# Tuning a helical minibinder against a SlyX homolog

The target is a SlyX homolog from Pseudomonadota, possibly one domain of the full protein.

Target sequence: MHELVERIVELEMRVAFQDDTMQRLNAVITDQNLRIEQLERRLELMLTDLKSLRGLLYADPAQEPPPPHY

Starting binder, 88 residues: SEVEELLERVEKLEKATEKLQEDQDEFAEDFEEVMKRVPKGLKGLIKQLKPEYKEYKKSKKEVKELKKEIEELKEELEELLEEEEEEA

Folding the sequences together gives this model.
Amino acid sequence: MHELVERIVELEMRVAFQDDTMQRLNAVITDQNLRIEQLERRLELMLTDLKSLRGLLYADPAQEPPPPHY
Amino acid sequence: SEVEELLERVEKLEKATEKLQEDQDEFAEDFEEVMKRVPKGLKGLIKQLKPEYKEYKKSKKEVKELKKEIEELKEELEELLEEEEEEA
């Protein structure tokens, strides 16, 4: 009986540790997915801006802007 | 009655390992999503997740071991409970 109780207590501690580990890992991966989503939206906005700039360059060939140097 | 109480605790442990496996499956799915969406030029982001992936792999192995140990203990307790009912 004492040995069985000690085994259960050990298993309970190990399960609690793994539950804490998984809660932390899932929080990290959820945060990373949100950051990727934000980066994708920013890239989409930049692509939209580049497409608009391309349209300005072709609409008036007499006024070509210089290439960006920053 | 003590054996019955220990069986209830073991059954809670079984349910907890099932939940842990579900949480691990969710992590793996989210991790694969990150890997698919991160372009090769963002390797710095992948570097930040390597320790977490290693920790996930260790956790997955430990939960498999926990499930095995919990099942063995459950079988032992069920045998003891049958012996108590036969002697009573």

All structures here are computed, and every effect on binding is a judgement drawn from a modelled interface, with nothing measured.

The binder lays two helices along a helical stretch of the target. On helix 1, L6, V10, L13, L20, F27 and V34 follow a largely nonpolar stripe running from the target's V5 through I8, V15, M22 and I29 to I36. Helix 2 runs back alongside, with L49, L66 and L73 against the same stripe. Salt bridges line the edges: binder R9 and R37 pair with target E12 and E40, while binder glutamates meet target R7, R14 and R24.

Each trial mutates the baseline, the best binder so far, and is compared with it.

## Trial 1: R37N/L77M

R37N/L77M comes out behind in the prediction. Binder R37, late in helix 1, rests on target I36 and pairs with target E40, while L77 in helix 2 only grazes target L4 and I8. The mutant cannot be placed reliably, so its contacts are unknown. Short, neutral asparagine cannot form a salt bridge, which may be the cost, though L77M could contribute.

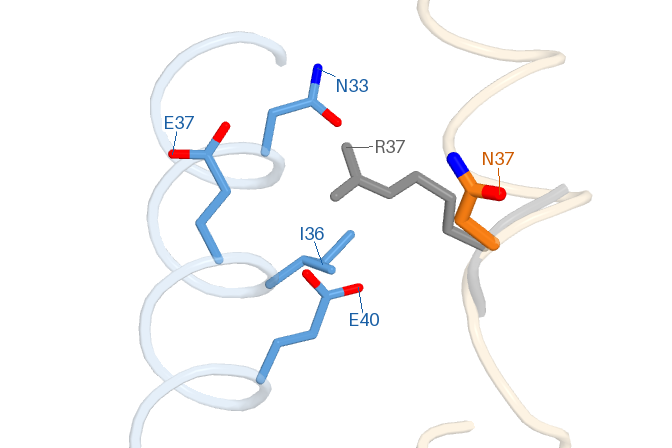
R37N beside target N33, I36, E37 and E40, with the old side chain gray, the new one orange and target residues blue. Throughout, dashed lines are the polar contacts of just the one model drawn; the text follows the consensus of the predictions, so the two can differ.

## Trial 2: R9K/L13F

With R9K/L13F, the prediction is about level. Lysine loses R9's salt bridge to target E12 and only brushes target I8. Phenylalanine keeps L13's contacts with target L11 and E12, trading V15 for I8. Either both mutations are tolerated or their effects cancel, and the baseline stays.

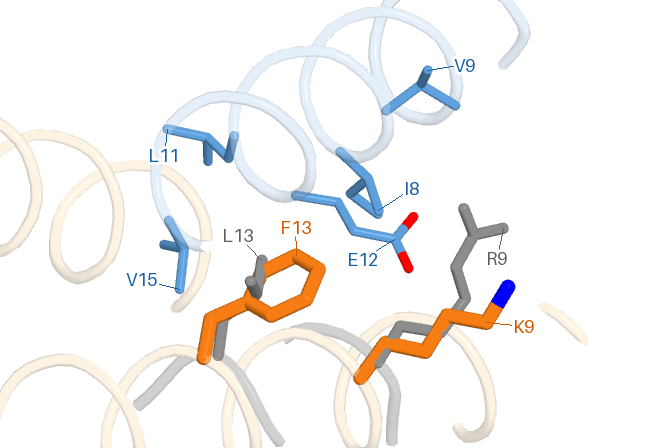
L13F and R9K with target I8, V9, L11, E12 and V15.

## Trial 3: V10F/L66A

The prediction puts V10F/L66A behind. Binder F10 meets target I8 as valine did, but A66 gives up leucine's hold on target R14 and V15. Nearby, binder E62 loses its salt bridge to target R14, although others appear elsewhere. Alanine probably leaves a hollow under helix 2; crowding by F10 is also possible.

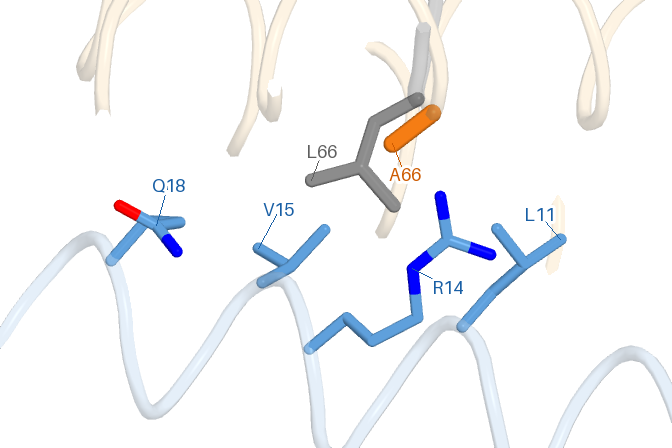
L66A with target L11, R14, V15 and Q18.

## Trial 4: K19R/L20K

K19R/L20K falls far behind in the prediction, with no dependable placement on the target. Binder K19 hardly reaches target D19, and arginine preserves its charge. L20, however, nestles against target Q18, D19 and M22 in the middle of the interface. Putting a charge into that packed site is the likelier problem.

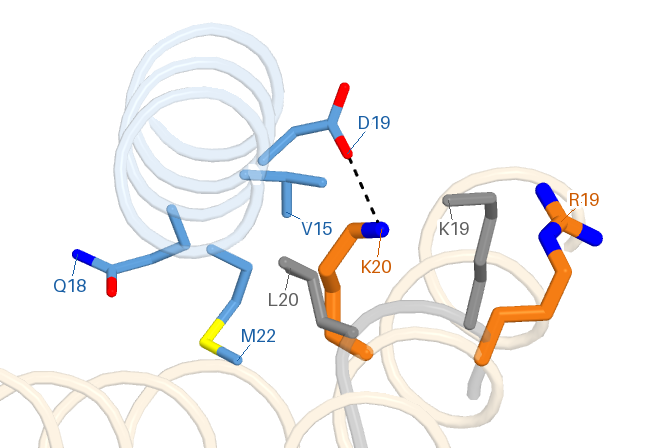
L20K and K19R with target V15, Q18, D19 and M22.

## Trial 5: R9Y/E55V

R9Y/E55V leaves the prediction essentially unchanged. Tyrosine stays against target I8 and replaces the salt bridge to target E12 with a hydrogen bond. Valine retains E55's contact with target L25 but loses T21 and the charge pairing with R24. These edge salt bridges appear replaceable, though the baseline is kept.

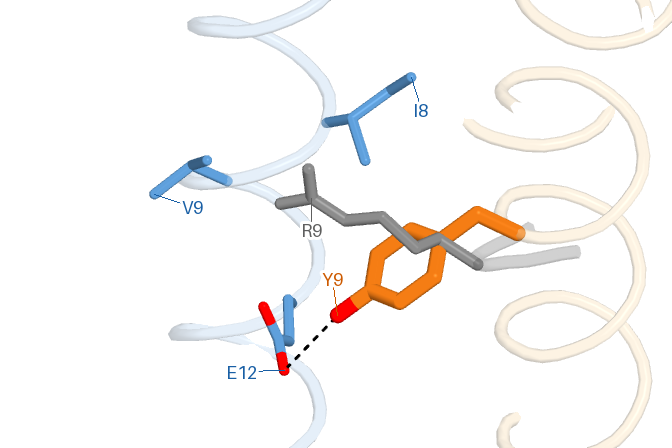
R9Y with target I8, V9 and E12.

## Trial 6: L20I/E52H

The prediction for L20I/E52H is a draw. Isoleucine, which branches closer to the backbone than leucine, shifts from target M22 toward V15 while keeping Q18 and D19. Histidine lies against target L25 and V28, as binder E52 did. Neither mutation is carried forward from this trial.

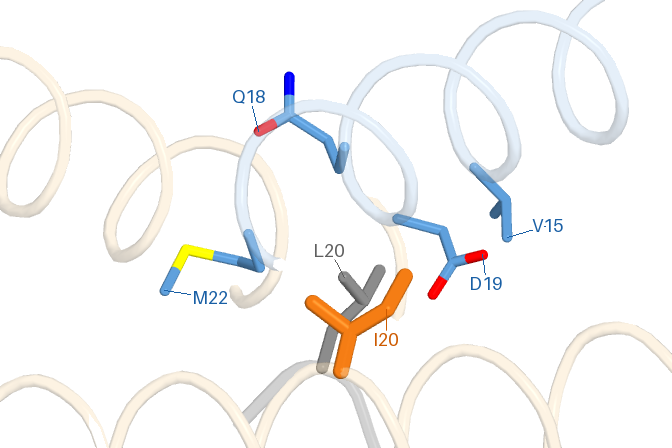
L20I with target V15, Q18, D19 and M22.

## Trial 7: Y56P/L77Y

Y56P/L77Y trails the baseline in the prediction, and its position on the target is uncertain. Both original residues make only glancing contact, Y56 with target L25 and L77 with target L4 and I8. Proline lacks the backbone NH that a helix needs, so it may disrupt helix 2. The added bulk at 77 cannot be excluded.

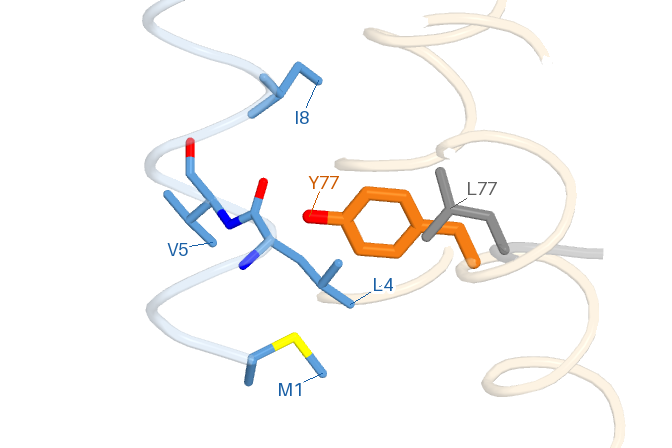
L77Y with target M1, L4, V5 and I8.

## Trial 8: D23I/Q48L

D23I/Q48L makes no real difference to the prediction. Isoleucine keeps binder D23's contact with target M22 and removes a negative charge close to target D19. Leucine at 48 loses glutamine's faint contact with target Q32. Relieving the apparent repulsion brings no net gain in this pair, so the baseline stands.

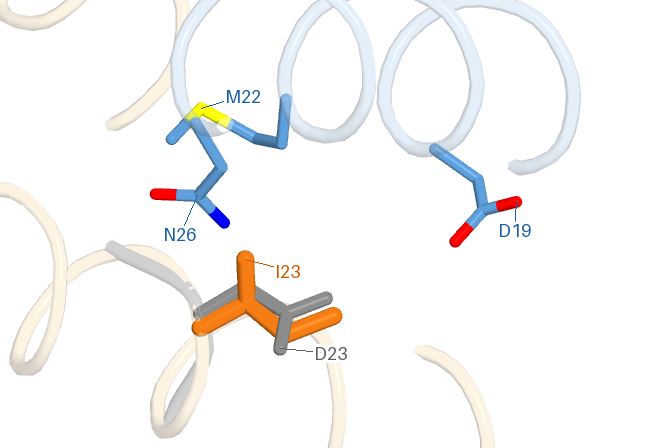
D23I with target D19, M22 and N26.

## Trial 9: V10E/L20I

V10E/L20I comes out ahead in the prediction and becomes the baseline. Binder I20 again settles against target V15, Q18 and D19. E10 largely withdraws from target I8, which binder L13 now reaches. Since L20I was part of a draw in trial 6, V10E may be helping, perhaps because glutamate favors a helix more than valine does. Neither mutation is tested alone.

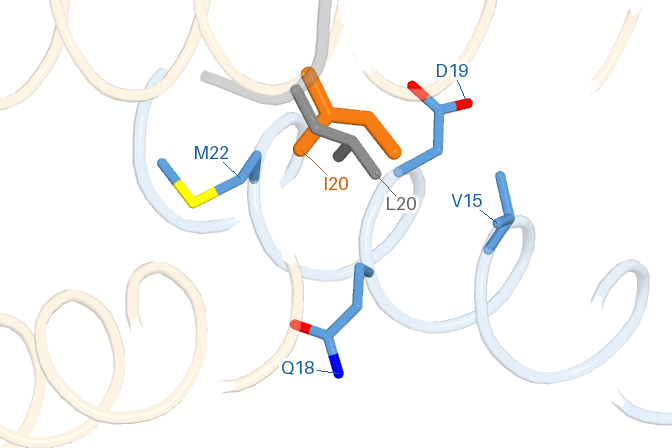
L20I among target V15, Q18, D19 and M22.

## Trial 10: I20M/S59G

I20M/S59G loses ground in the prediction. Methionine touches the same target residues as isoleucine. Glycine, though, removes binder S59's hydrogen bond to target Q18, and binder V63 also loses contact with that glutamine. The lost bond and glycine's tendency to loosen helices are plausible causes, although methionine's flexibility could matter too.

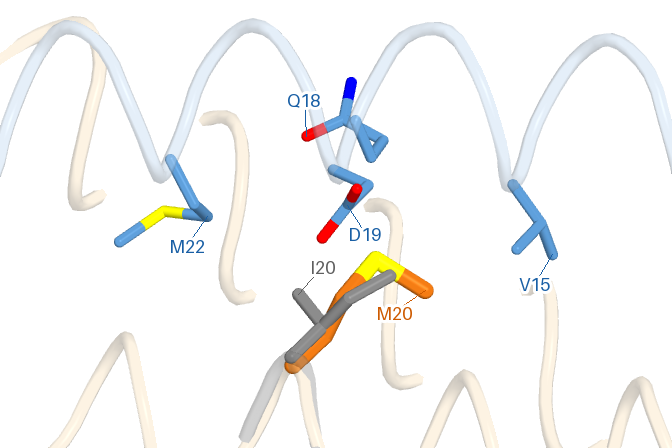
I20M with target V15, Q18, D19 and M22.

## Trial 11: L13V/R37E

The prediction places L13V/R37E far behind and offers no trustworthy arrangement of the complex. In the baseline, L13 fills the space among target I8, L11, E12 and V15, which valine may be too short to span. R37E meanwhile turns the partner of target E40 into a like charge. Either could do the damage.

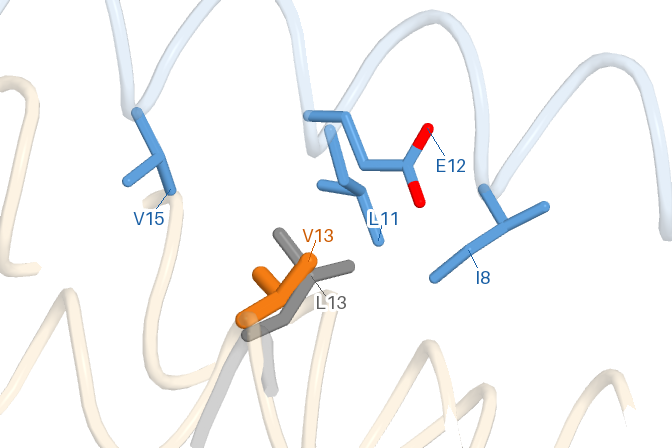
L13V with target I8, L11, E12 and V15.

## Trial 12: E10A/Q48E

E10A/Q48E moves ahead in the prediction, and both mutations join the baseline. Binder Q48 only skimmed target Q32, whereas E48 forms a salt bridge with target R35. Alanine, like the glutamate it replaces, scarcely meets target I8, and binder L13 loses that contact. The new charge pair is an appealing explanation, but alanine's strong helix preference may also help.

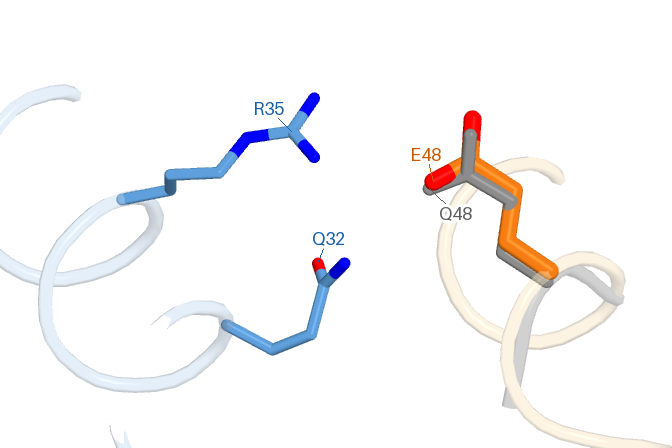
Q48E with target Q32 and R35.

## Trial 13: D23N/R37K

D23N/R37K ties with the baseline in the prediction and is not kept. Asparagine removes the negative charge near target D19 and preserves a backbone hydrogen bond with target N26. Lysine stays on target I36 but pairs with target E37 instead of E40. Elsewhere, binder K19 loses a salt bridge to target D19 that the baseline had acquired.

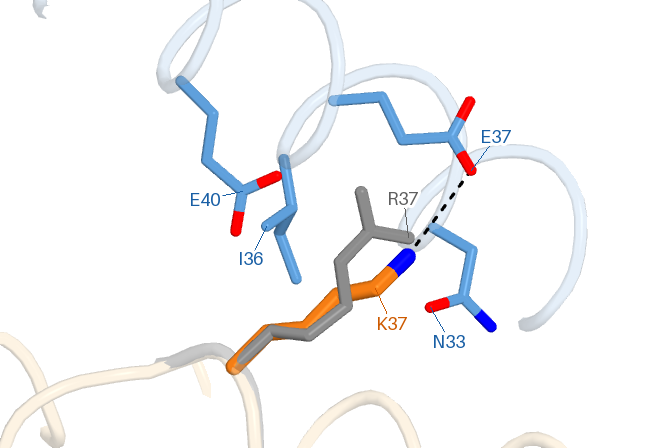
R37K with target N33, I36, E37 and E40.

## Trial 14: E52Y/E69Y

E52Y/E69Y ends up far behind in the prediction. Both tyrosines keep the nonpolar contacts of the glutamates, Y52 with target L25 and V28 and Y69 with target L11. However, the salt bridge from 69 to target R14 disappears, and binder V38 and L49 come away from target I36 and I29. Lost charge pairing and displacement by the large rings could both contribute.

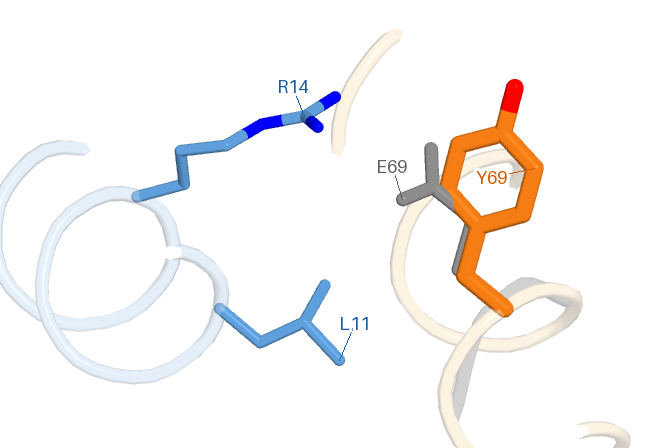
E69Y with target L11 and R14.

## Trial 15: L49H/E52V

For L49H/E52V, the prediction holds steady, as does the baseline. Histidine keeps L49's contact with target Q32 but not I29, and valine only grazes target L25 and V28. Binder R37 gains a hydrogen bond to target N33 as polar contacts to target D19 and N26 vanish. Close packing by 49 and 52 seems dispensable.

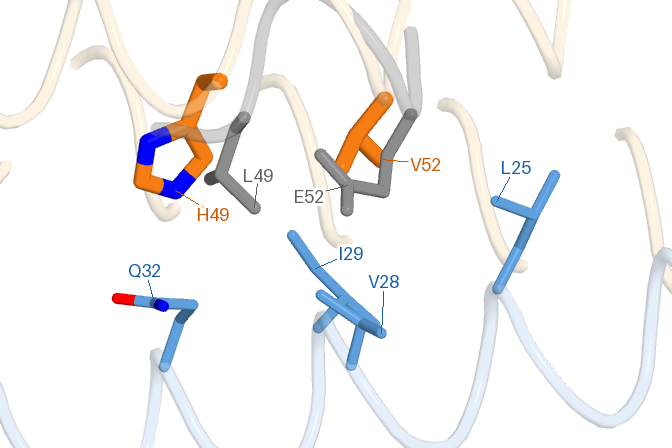
L49H and E52V with target L25, V28, I29 and Q32.

## Trial 16: L13V/E52F

L13V/E52F drops far behind in the prediction, without a reliable bound structure. Valine shortens the side chain that meets target L11, E12 and V15, and phenylalanine adds a large ring beside target L25 and V28. Both L13V and a large aromatic at 52 have appeared in earlier heavy losses, so both remain suspects.

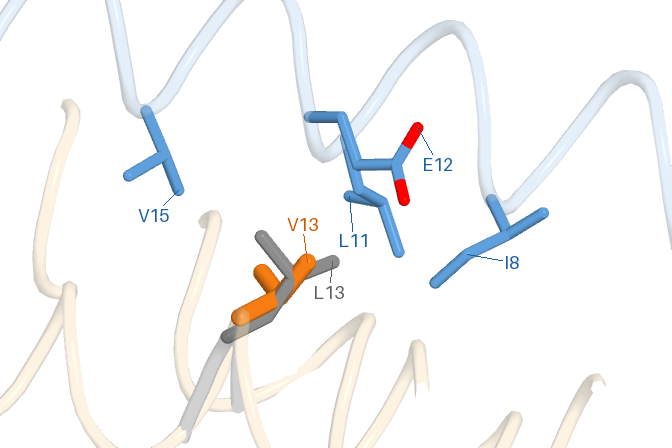
L13V beside target I8, L11, E12 and V15.

## Trial 17: R37K/P51A

R37K/P51A comes out ahead in the prediction and is adopted. Lysine again holds target I36 and switches from target E40 to E37, now also hydrogen bonding to target N33. Position 51 makes no lasting target contact before or after. Binder L45 gains target Q32 and I36, while F31 and L49 lose target I29 and V34 loses I36. Because R37K was part of a tie in trial 13, removing proline may be what helps, perhaps by letting the early part of helix 2 settle differently.

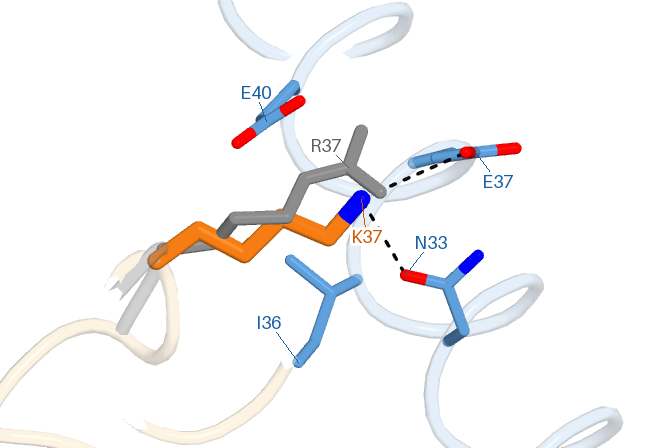
R37K among target N33, I36, E37 and E40.

## What this target wants from a binder

The best design is the product of trial 17, carrying V10A/L20I/R37K/Q48E/P51A. It is far ahead of the start in the prediction, with a confidently modelled interface.

Final sequence: SEVEELLERAEKLEKATEKIQEDQDEFAEDFEEVMKKVPKGLKGLIKELKAEYKEYKKSKKEVKELKKEIEELKEELEELLEEEEEEA

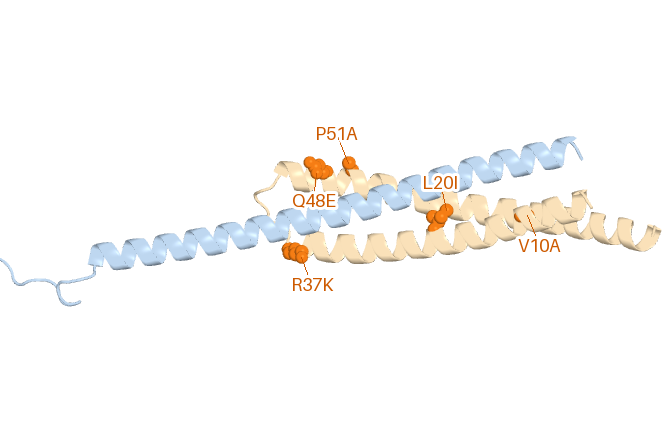
The whole final complex, with the target pale blue, the binder pale orange and side chains that differ from the start as orange spheres.

The predictions favor sustained nonpolar cover along the target helix, though paired mutations leave individual credit uncertain. Binder position 13 suits leucine or phenylalanine near target L11 and E12, position 20 suits isoleucine or leucine near target Q18 and D19, and L66 covers target R14 and V15. F27 and V34, never mutated, continue that cover over target M22 to N33. Position 10 needs no large hydrophobe.

Along the edges, the favored design keeps a positive residue at 37 near target E37 and E40, S59 bonded to target Q18, and E62 and E69 paired with target R14. Glutamate suits 48, although in the final model it hydrogen bonds to target Q32 instead of pairing with R35. Positions 9, 23, 49 and 55 appear more forgiving.

The predictions argue against shrinking 13 or 66, placing lysine at 20, removing the positive charge at 37, or using tyrosine or phenylalanine at 52 or tyrosine at 69. They also lean against proline or glycine within helix 2, even where the residue makes little contact with the target.